User: The target is an endo-chitosanase from Aspergillaceae, an enzyme that cleaves chitosan. Its sequence, possibly just one domain, is: MPIKNFASCLALSLAVCGTAMGQKVNGADYNKPDGGPPAKFFQASSSIPVAAIQAAAAKASKVPSHATYPIGQGSTKSTIHSDWAGFSEGAAFSFIADMDVDCDGLNHGCKGNPDGQKETNWGALSAYEVPFIVIPQEFLDANKGTLKGNAVAAVICNGKMFYGIFGDSNGDSPQVTGEASWLMARTCFPEEDLNGNKGHTAADVTYIVFTGDKAVLPSSALNKNYITNFDTLRSMGDSLVGALAKNLNLGGGGGNPPTTLTTTSIPEPTGGSGSCSWPGHCAGEDNHNPPLDSSEEREGQDQEEE

The starting 70-residue minibinder is: LEFLKGYRPRITKRFKVGDFIALRLFLQRKDDDDPDNAEVRFFLFDLKTGELTELTEEEELEYRDAYNRQ

A model of the two together, with the target as the first chain:
């Protein structure tokens, strides 16, 4: 049925294009260096006590095995901490590092990335469209029972918190930490014009990666290349960070009226569950894109000991 | 390793499966500064014997998938 006729374009699969479609991969504005979703699509709720969480992360002291890595190419190191790893809800690892740009995956040919690889660990994520973080392979190896691929992450940069996923690993010699996707880096530091050869060098970025099967972004919101539902990412992120803040006895969500931040800002996109998350990115509950192999295998395998 | 002669090798990924490590290598020729001419090659390291054998891209992805199932 022609799309132009429709109140009734729901009569068959044609009608659900806006709610059921995966992201377009070859539209004019899609999958380009500046084409990614706006920051508010993966920004933490204003009720999240970002400054208090950042301060708590700076006081972390418990060091698991294989947890200390250089940042960038200098002598400065970052240590991944396990102070929060034992919570029943909102369990996480945390660390403070710089932010280098990772373009591995779909956008491996990005500016400044001559060693870009076509895959990420659990697919081939778009660095332009997906906010993801990178963890050293050695740390992943040491924590495979708890640290899961596509787990929700929270990044604190410039006093703001943005959600992403653990999407890739660093296997360099030596391995480094303090890496995030093109989108995450340019969202954190939009004035710095970051690229694969130009990172944010100050060690002032807080990374939080949530653990366990409940932290994994489901295949209904993620395929091998893209996050297909940013409302799911934000909802899971707010829930996990909220549980973390509660376990730390932080005053998250108690102070502001519901209208303070949502009514004083530009109206947010109406990308409700199963609908377009922003222009050109209509995914919803339709998973016509192939499911991620690692997501399905991970669900089936994560409870077995290695 | 003789097959790496003439390259500046860099390990970019490691997938440990049992007694094996599957490796991704970024191989830049010592006499070629253009990174677009670099090669990506794949190897299996046997932890028990110390042997290193070349993998196809498909074989390396099978090790990645096995690693992810652990």
């Amino acid at each position: 049925m022609p799309i132009k006729n429709f109140a009734s374009c729901l009569a068959l699969s044609l009608a659900v294009c806006g709610t059921a479609m995966g992201q377009k991969v070859n539209g004019a504005d899609y999958n380009k260096p500046d084409g990614g979703p706006p920051a508010k699509f993966f920004q933490a709720s204003s009720s999240i006590p970002v400054a208090a969480i950042q301060a708590a992360a700076a006081k972390a002291s418990k060091v698991p095995s294989h947890a200390t890595y250089p940042i960038g190419q200098g002598s400065t190191k970052s240590t991944i901490h396990s102070d929060w790893a034992g919570f029943s809800e909102g369990a996480a690892f945390s660390f403070i590092a710089d932010m280098d740009v990772d373009c591995d995956g779909l956008n491996h040919g990005c500016k400044g990335n001559p060693d870009g690889q076509k895959e990420t660990n659990w697919g081939a994520l778009s660095a332009y469209e997906v906010p993801f973080i990178v963890i050293p392979q050695e740390f992943l190896d040491a924590n495979k029972g708890t640290l899961k691929g596509n787990a929700v992450a929270a990044v604190i940069c410039n006093g703001k918190m943005f959600y992403g996923i653990f999407g890739d690993s660093n296997g360099d010699s030596p391995q480094v930490t303090g890496e995030a996707s093109w989108l995450m880096a340019r969202t954190c530091f939009p004035e710095e014009d970051l690229n694969g050869n130009k990172g944010h060098t100050a060690a002032d970025v807080t990374y939080i990666v949530f653990t366990g099967d409940k932290a994994v972004l489901p295949s209904s919101a993620l395929n091998k290349n893209y996050i297909t539902n940013f409302d799911t990412l934000r909802s899971m992120g707010d829930s996990l960070v909220g549980a973390l803040a509660k376990n730390l006895n932080l005053g998250g969500g108690g102070g502001n009226p519901p209208t303070t931040l949502t009514t004083t800002s530009i109206p947010e996109p109406t990308g409700g569950s199963g609908s377009c998350s922003w222009p050109g990115h209509c995914a919803g509950e339709d998973n016509h894109n192939p499911p991620l192999d690692s997501s399905e295998e991970r669900e089936g395998q994560d409870q077995e000991e290695e | 390793l003789e097959f790496l002669k003439g390259y500046r090798p860099r390990i970019t990924k490691r997938f440990k499966v049992g007694d094996f490590i599957a490796l991704r290598l970024f191989l830049q020729r010592k006499d070629d500064d253009d990174p677009d001419n670099a090669e990506v090659r794949f190897f299996l390291f046997d932890l028990k014997t110390g042997e290193l054998t070349e993998l196809t891209e498909e074989e390396e992805l099978e090790y990645r998938d096995a690693y992810n199932r652990q």

What is the site like?

Advisor: It is mostly loops, including target residues 114–123, 171–173 and 276–279, with some helix and strand. The starting binder has no reliable placement on the target. All structures here are computed, and each outcome comes from comparing predicted interfaces rather than from measurement.

User: What does F26W/N68S do to the binder?

Advisor: It scores below the start. A strand aromatic grows and a helix amide shrinks, but neither design docks convincingly, so contacts cannot explain the drop.

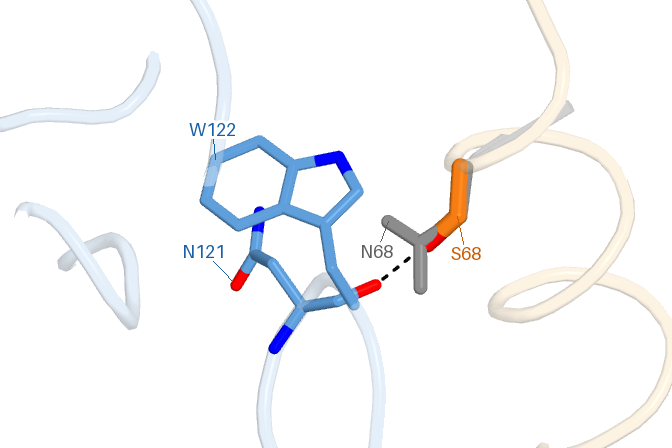
N68S near target N121 and W122, with the old binder overlaid on the new pose (old side chain gray, new orange, target residues blue). Here and below, any dashes link polar atoms that lie close in one sampled model; the text goes by what most predictions agree on, which may be fewer bonds.

User: And R64Q?

Advisor: It comes out about level. Removing this helix charge leaves the placement uncertain, and the start remains the current lead.

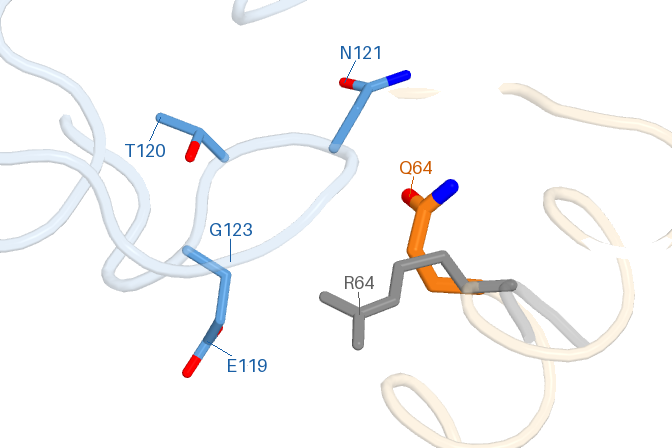
R64Q with target E119, T120, N121 and G123.

User: How about E57K/Q70K?

Advisor: That design falls behind. It adds positive charge in the helix and at the C-terminus, with no dependable pose to show why that hurts.

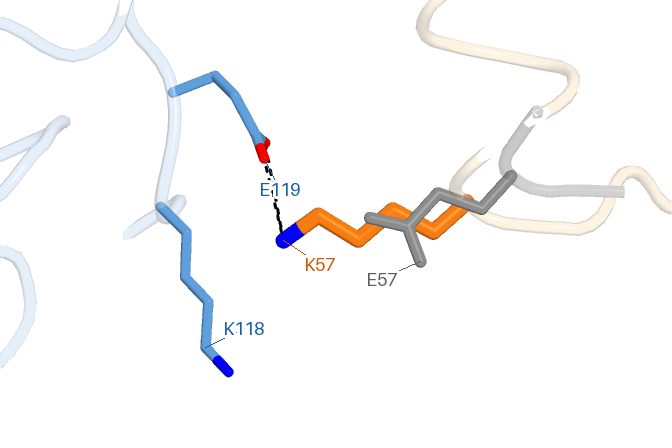
E57K with target K118 and E119.

User: What happens with P35G?

Advisor: It roughly ties with the current lead and is not kept. Glycine should loosen this loop, but the docking stays unresolved.

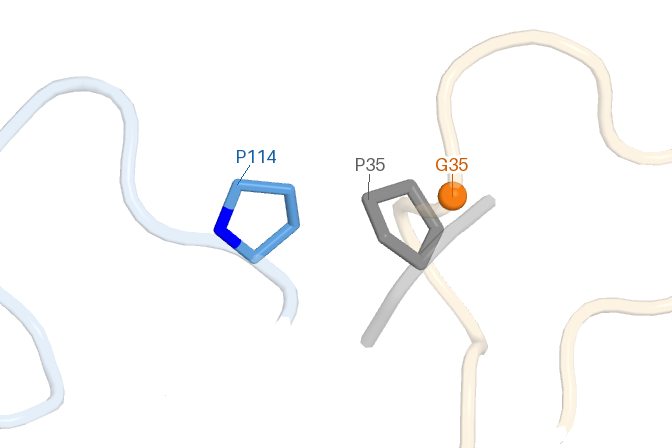
P35G with target P114.

User: What about R64N?

Advisor: It scores below the current lead. Glutamine also removes the charge without a penalty, so asparagine's shorter reach or poorer helix preference may matter, though no trustworthy pose confirms it.

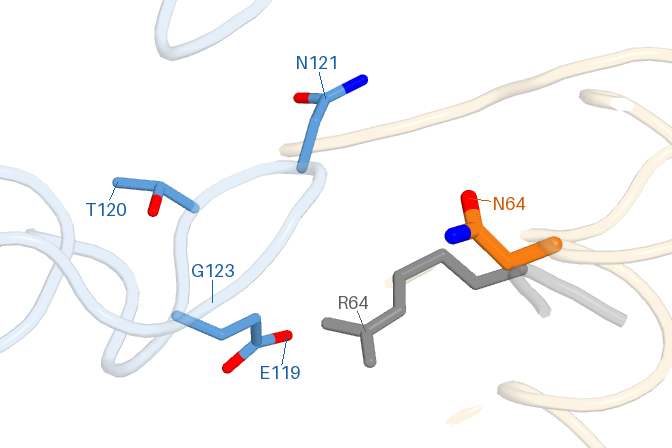
R64N with target E119, T120, N121 and G123.

User: And F26Y?

Advisor: The prediction is essentially unchanged. A hydroxyl on this strand's ring does not settle the binder, and the edit is dropped.

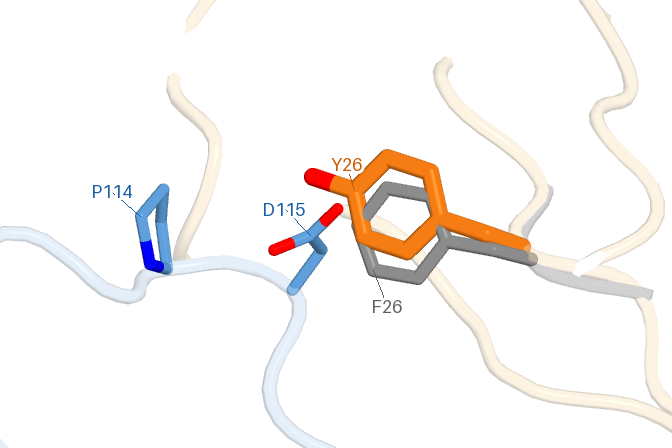
F26Y with target P114 and D115.

User: How does K13L/F15Y fare?

Advisor: It comes out behind. The first strand loses a charge and gains a hydroxyl, but the placement is too uncertain to blame either.

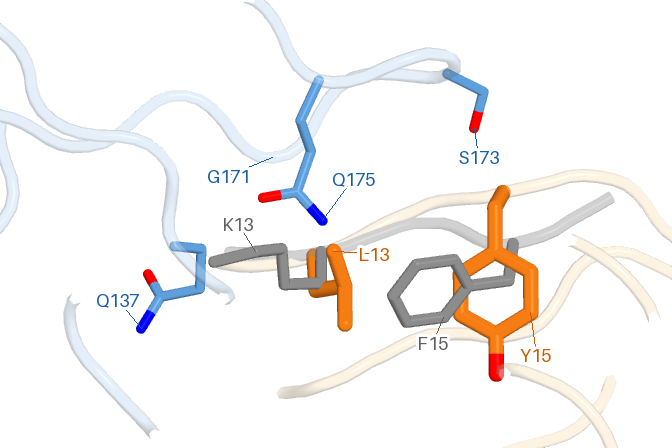
K13L/F15Y with target Q137, G171, S173 and Q175, the old binder overlaid on the new pose.

User: What about I11L/R64P?

Advisor: This scores below the current lead, again without a credible pose. Proline can disrupt a helix and leucine favors strands less than isoleucine, so either could contribute.

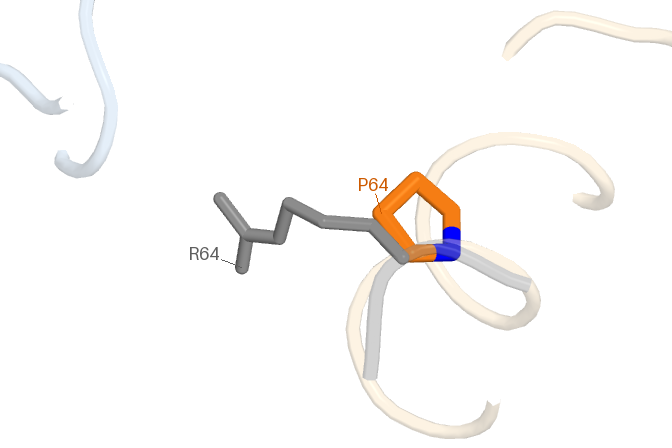
I11L/R64P at position 64, the old binder overlaid on the new pose, with no target residue in range.

User: And I21T?

Advisor: It comes out far ahead and becomes the current lead. The binder now takes a defined pose, yet T21, in its second strand, makes no consistent target contact. Threonine keeps isoleucine's strand-friendly branching while being smaller and polar, so the benefit may come indirectly, through the binder's own structure.

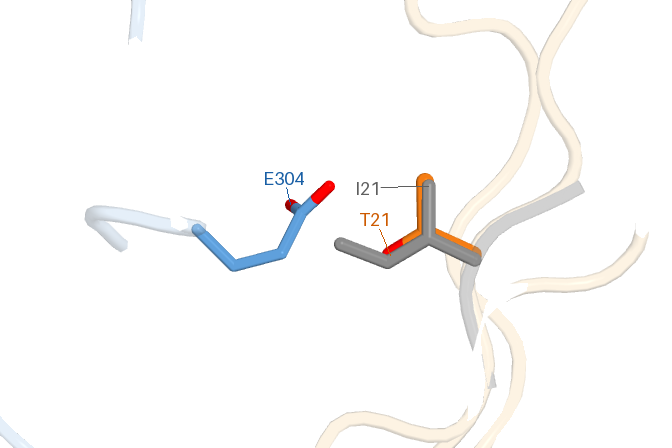
I21T with target E304, the old binder overlaid on the new pose.

User: What does Y7R/L23F do?

Advisor: It scores far below the current lead, and the defined pose is lost. Neither original strand residue touches the target consistently, so the new charge or larger ring may disturb the binder's sheet.

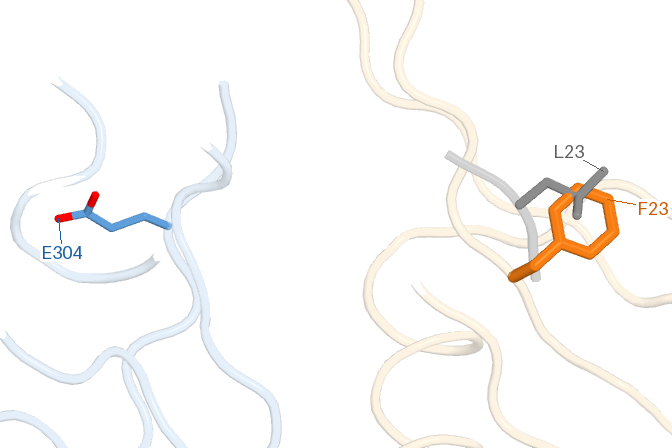
L23F with target E304.

User: And R14A/L23M?

Advisor: This design lands far behind, with no reliable pose. Binder R14 hydrogen-bonds to target Q117 in the current lead, which alanine's side chain cannot do. However, this pair and the previous one both replace binder L23, so that change could matter too.

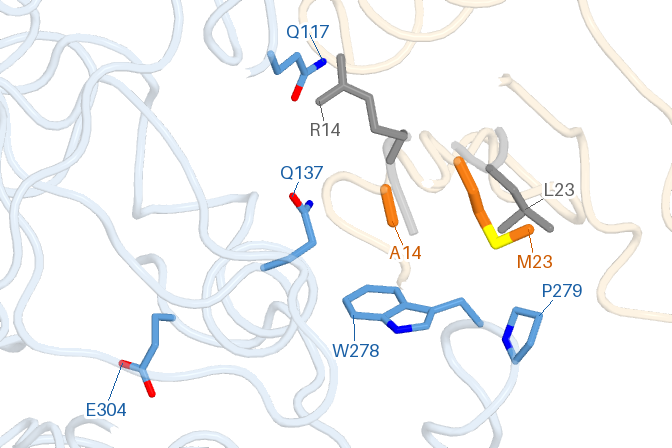
R14A/L23M with target Q117, Q137, W278, P279 and E304.

User: How about P35E/E60F?

Advisor: It scores above the current lead and replaces it. Binder loop position 35 rests against target P114 before and after, while helix position 60 has no stable contact either way.

The pose shifts, though. Binder R10 gains a salt bridge with target D172, and binder K13 gains one with target D168, plus a hydrogen bond to target N121. Binder T12 and K13 lose their packing and backbone bond, respectively, with target G171, and binder R14 loses its bond to target Q117. The new charge pairs plausibly outweigh those losses, but neither edit can be credited alone.

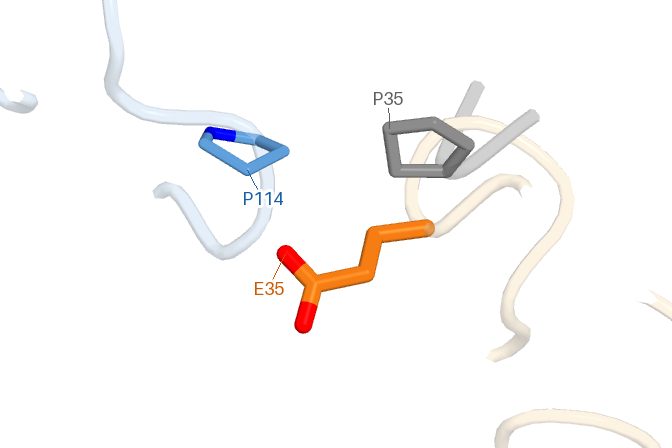
P35E with target P114.

User: What happens with D19G/F20Y?

Advisor: It comes out ahead and is the new current lead. The pose moves again, although neither position holds a target contact before or after. Glycine might ease the loop into the second strand, but contacts do not explain the gain.

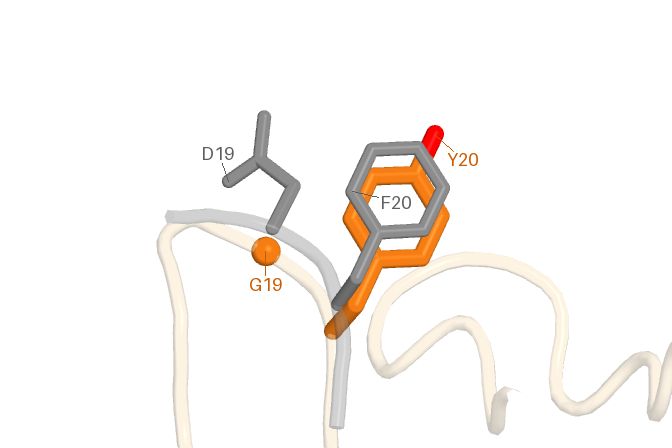
D19G/F20Y, with no target residue in range.

User: And F15M/N68R?

Advisor: That scores far below the current lead, and the placement becomes uncertain. Binder F15 packs against target N121 and Q137. Binder N68, in the helix, hydrogen-bonds to target W122 and the N121 backbone, and also lies against W122. A flat ring and a short amide probably fit here better than long, flexible chains, though their effects cannot be separated.

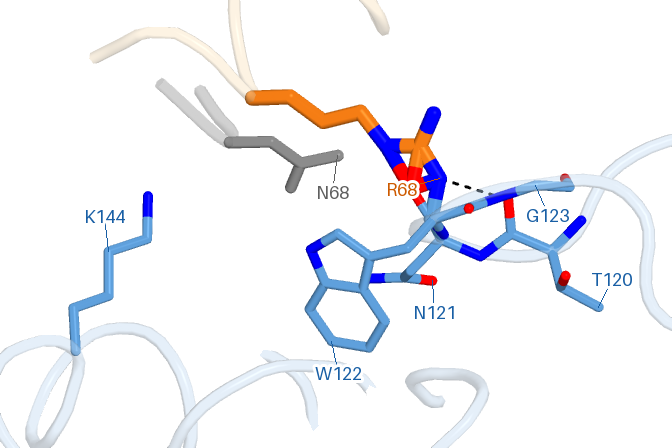
N68R with target T120, N121, W122, G123 and K144.

User: What about F26L/Y67E?

Advisor: It falls far behind and no longer docks convincingly. Binder F26 sits against target D115. Binder Y67 hydrogen-bonds to target Q137 and D141 and packs against L140, D141 and K144. Glutamate removes that ring and could repel target D141, though losing the ring at binder position 26 may also cost something.

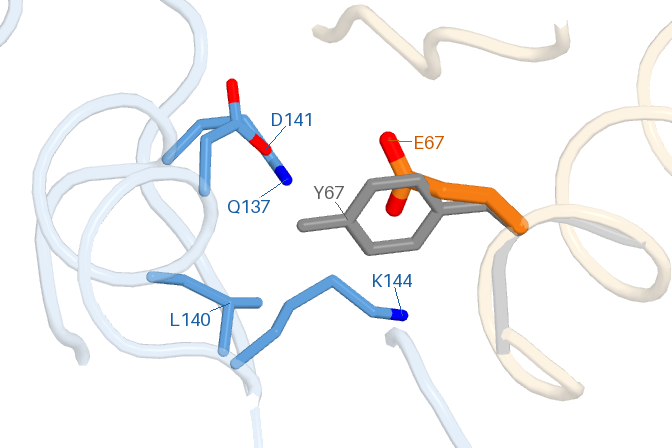
Y67E with target Q137, L140, D141 and K144, the variant overlaid on the earlier pose.

User: How does F15L/L61K do?

Advisor: It comes out far behind, in a shifted pose. Binder L15 only grazes target Q137, whereas phenylalanine packs against both it and N121. Binder K61 still contacts target E119, as leucine does, but brings positive charge near target K224.

Binder R14 also loses its bonds to the target's G171 and D172 backbone. A new salt bridge from binder E57 to target K118, and packing of binder R64 against target E119, apparently fail to compensate.

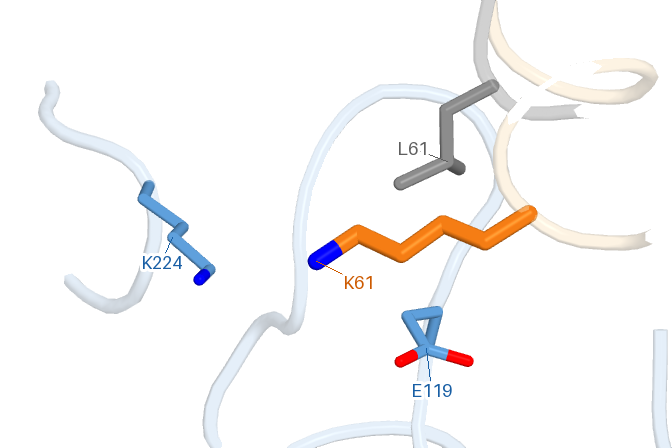
L61K with target E119 and K224.

User: And R14F?

Advisor: It scores above the current lead and is kept. Binder R14 packs against target Q137 and G171 and hydrogen-bonds to the G171 and D172 backbone. Phenylalanine gives up those bonds, keeps the packing and also reaches target Q175.

As the pose adjusts, binder I11 gains a backbone hydrogen bond to target S173, and binder K13 regains its backbone pairing with target G171. The ring may let the strand lie more snugly along this loop.

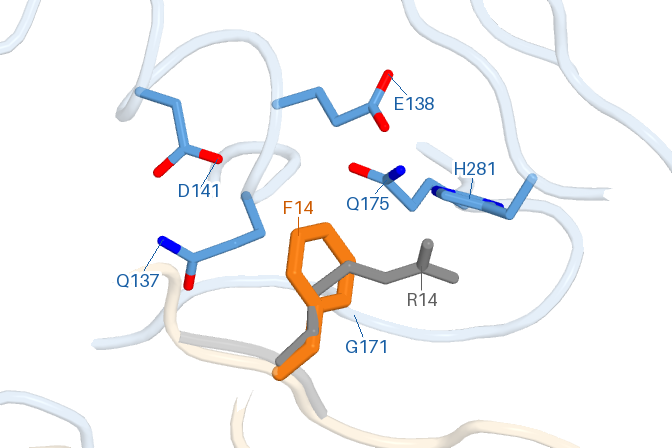
R14F with target Q137, E138, D141, G171, Q175 and H281, the old binder overlaid on the new pose.

User: Which design is best overall?

Advisor: The one carrying R14F/D19G/F20Y/I21T/P35E/E60F comes out far ahead of the start, with a confidently predicted interface, though real binding is unknown. Its sequence is: LEFLKGYRPRITKFFKVGGYTALRLFLQRKDDDDEDNAEVRFFLFDLKTGELTELTEEEFLEYRDAYNRQ

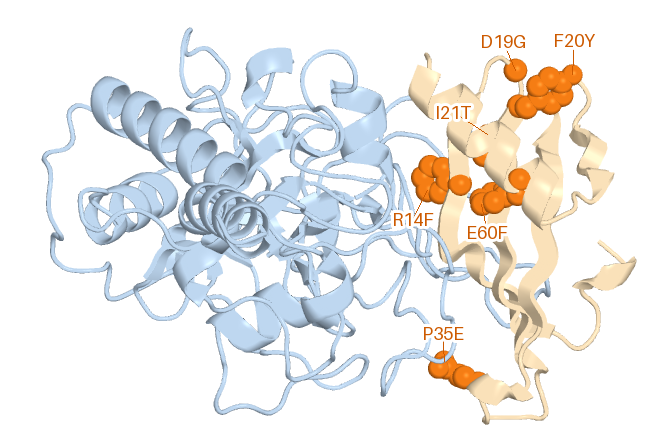
The final complex, with the target pale blue, the binder pale orange and side chains changed from the start as orange spheres.

User: So what does this target want from a binder?

Advisor: The predictions favor a strand whose backbone pairs with target G171 and S173, here through binder K13 and I11. Positive side chains meet the acidic loops and strand: binder R10, K13, R24 and R64 form salt bridges with target D172, D168, D115 and E119, respectively.

Aromatics at binder positions 14, 15 and 67 surround target Q137, with Y67 also hydrogen-bonding to it and to target D141. Binder N68 offers a small amide to target N121 and W122, while hydrophobic binder L1, I11, L23, F45 and L52 gather around target W278. Away from these contacts, threonine is favored over isoleucine at binder position 21.

The predictions discourage replacing binder L23, removing the rings at 15, 26 or 67, putting arginine at 68, and placing positive charge near target K224. These cautions come from paired edits, so each is less certain than the single-edit gains from I21T and R14F.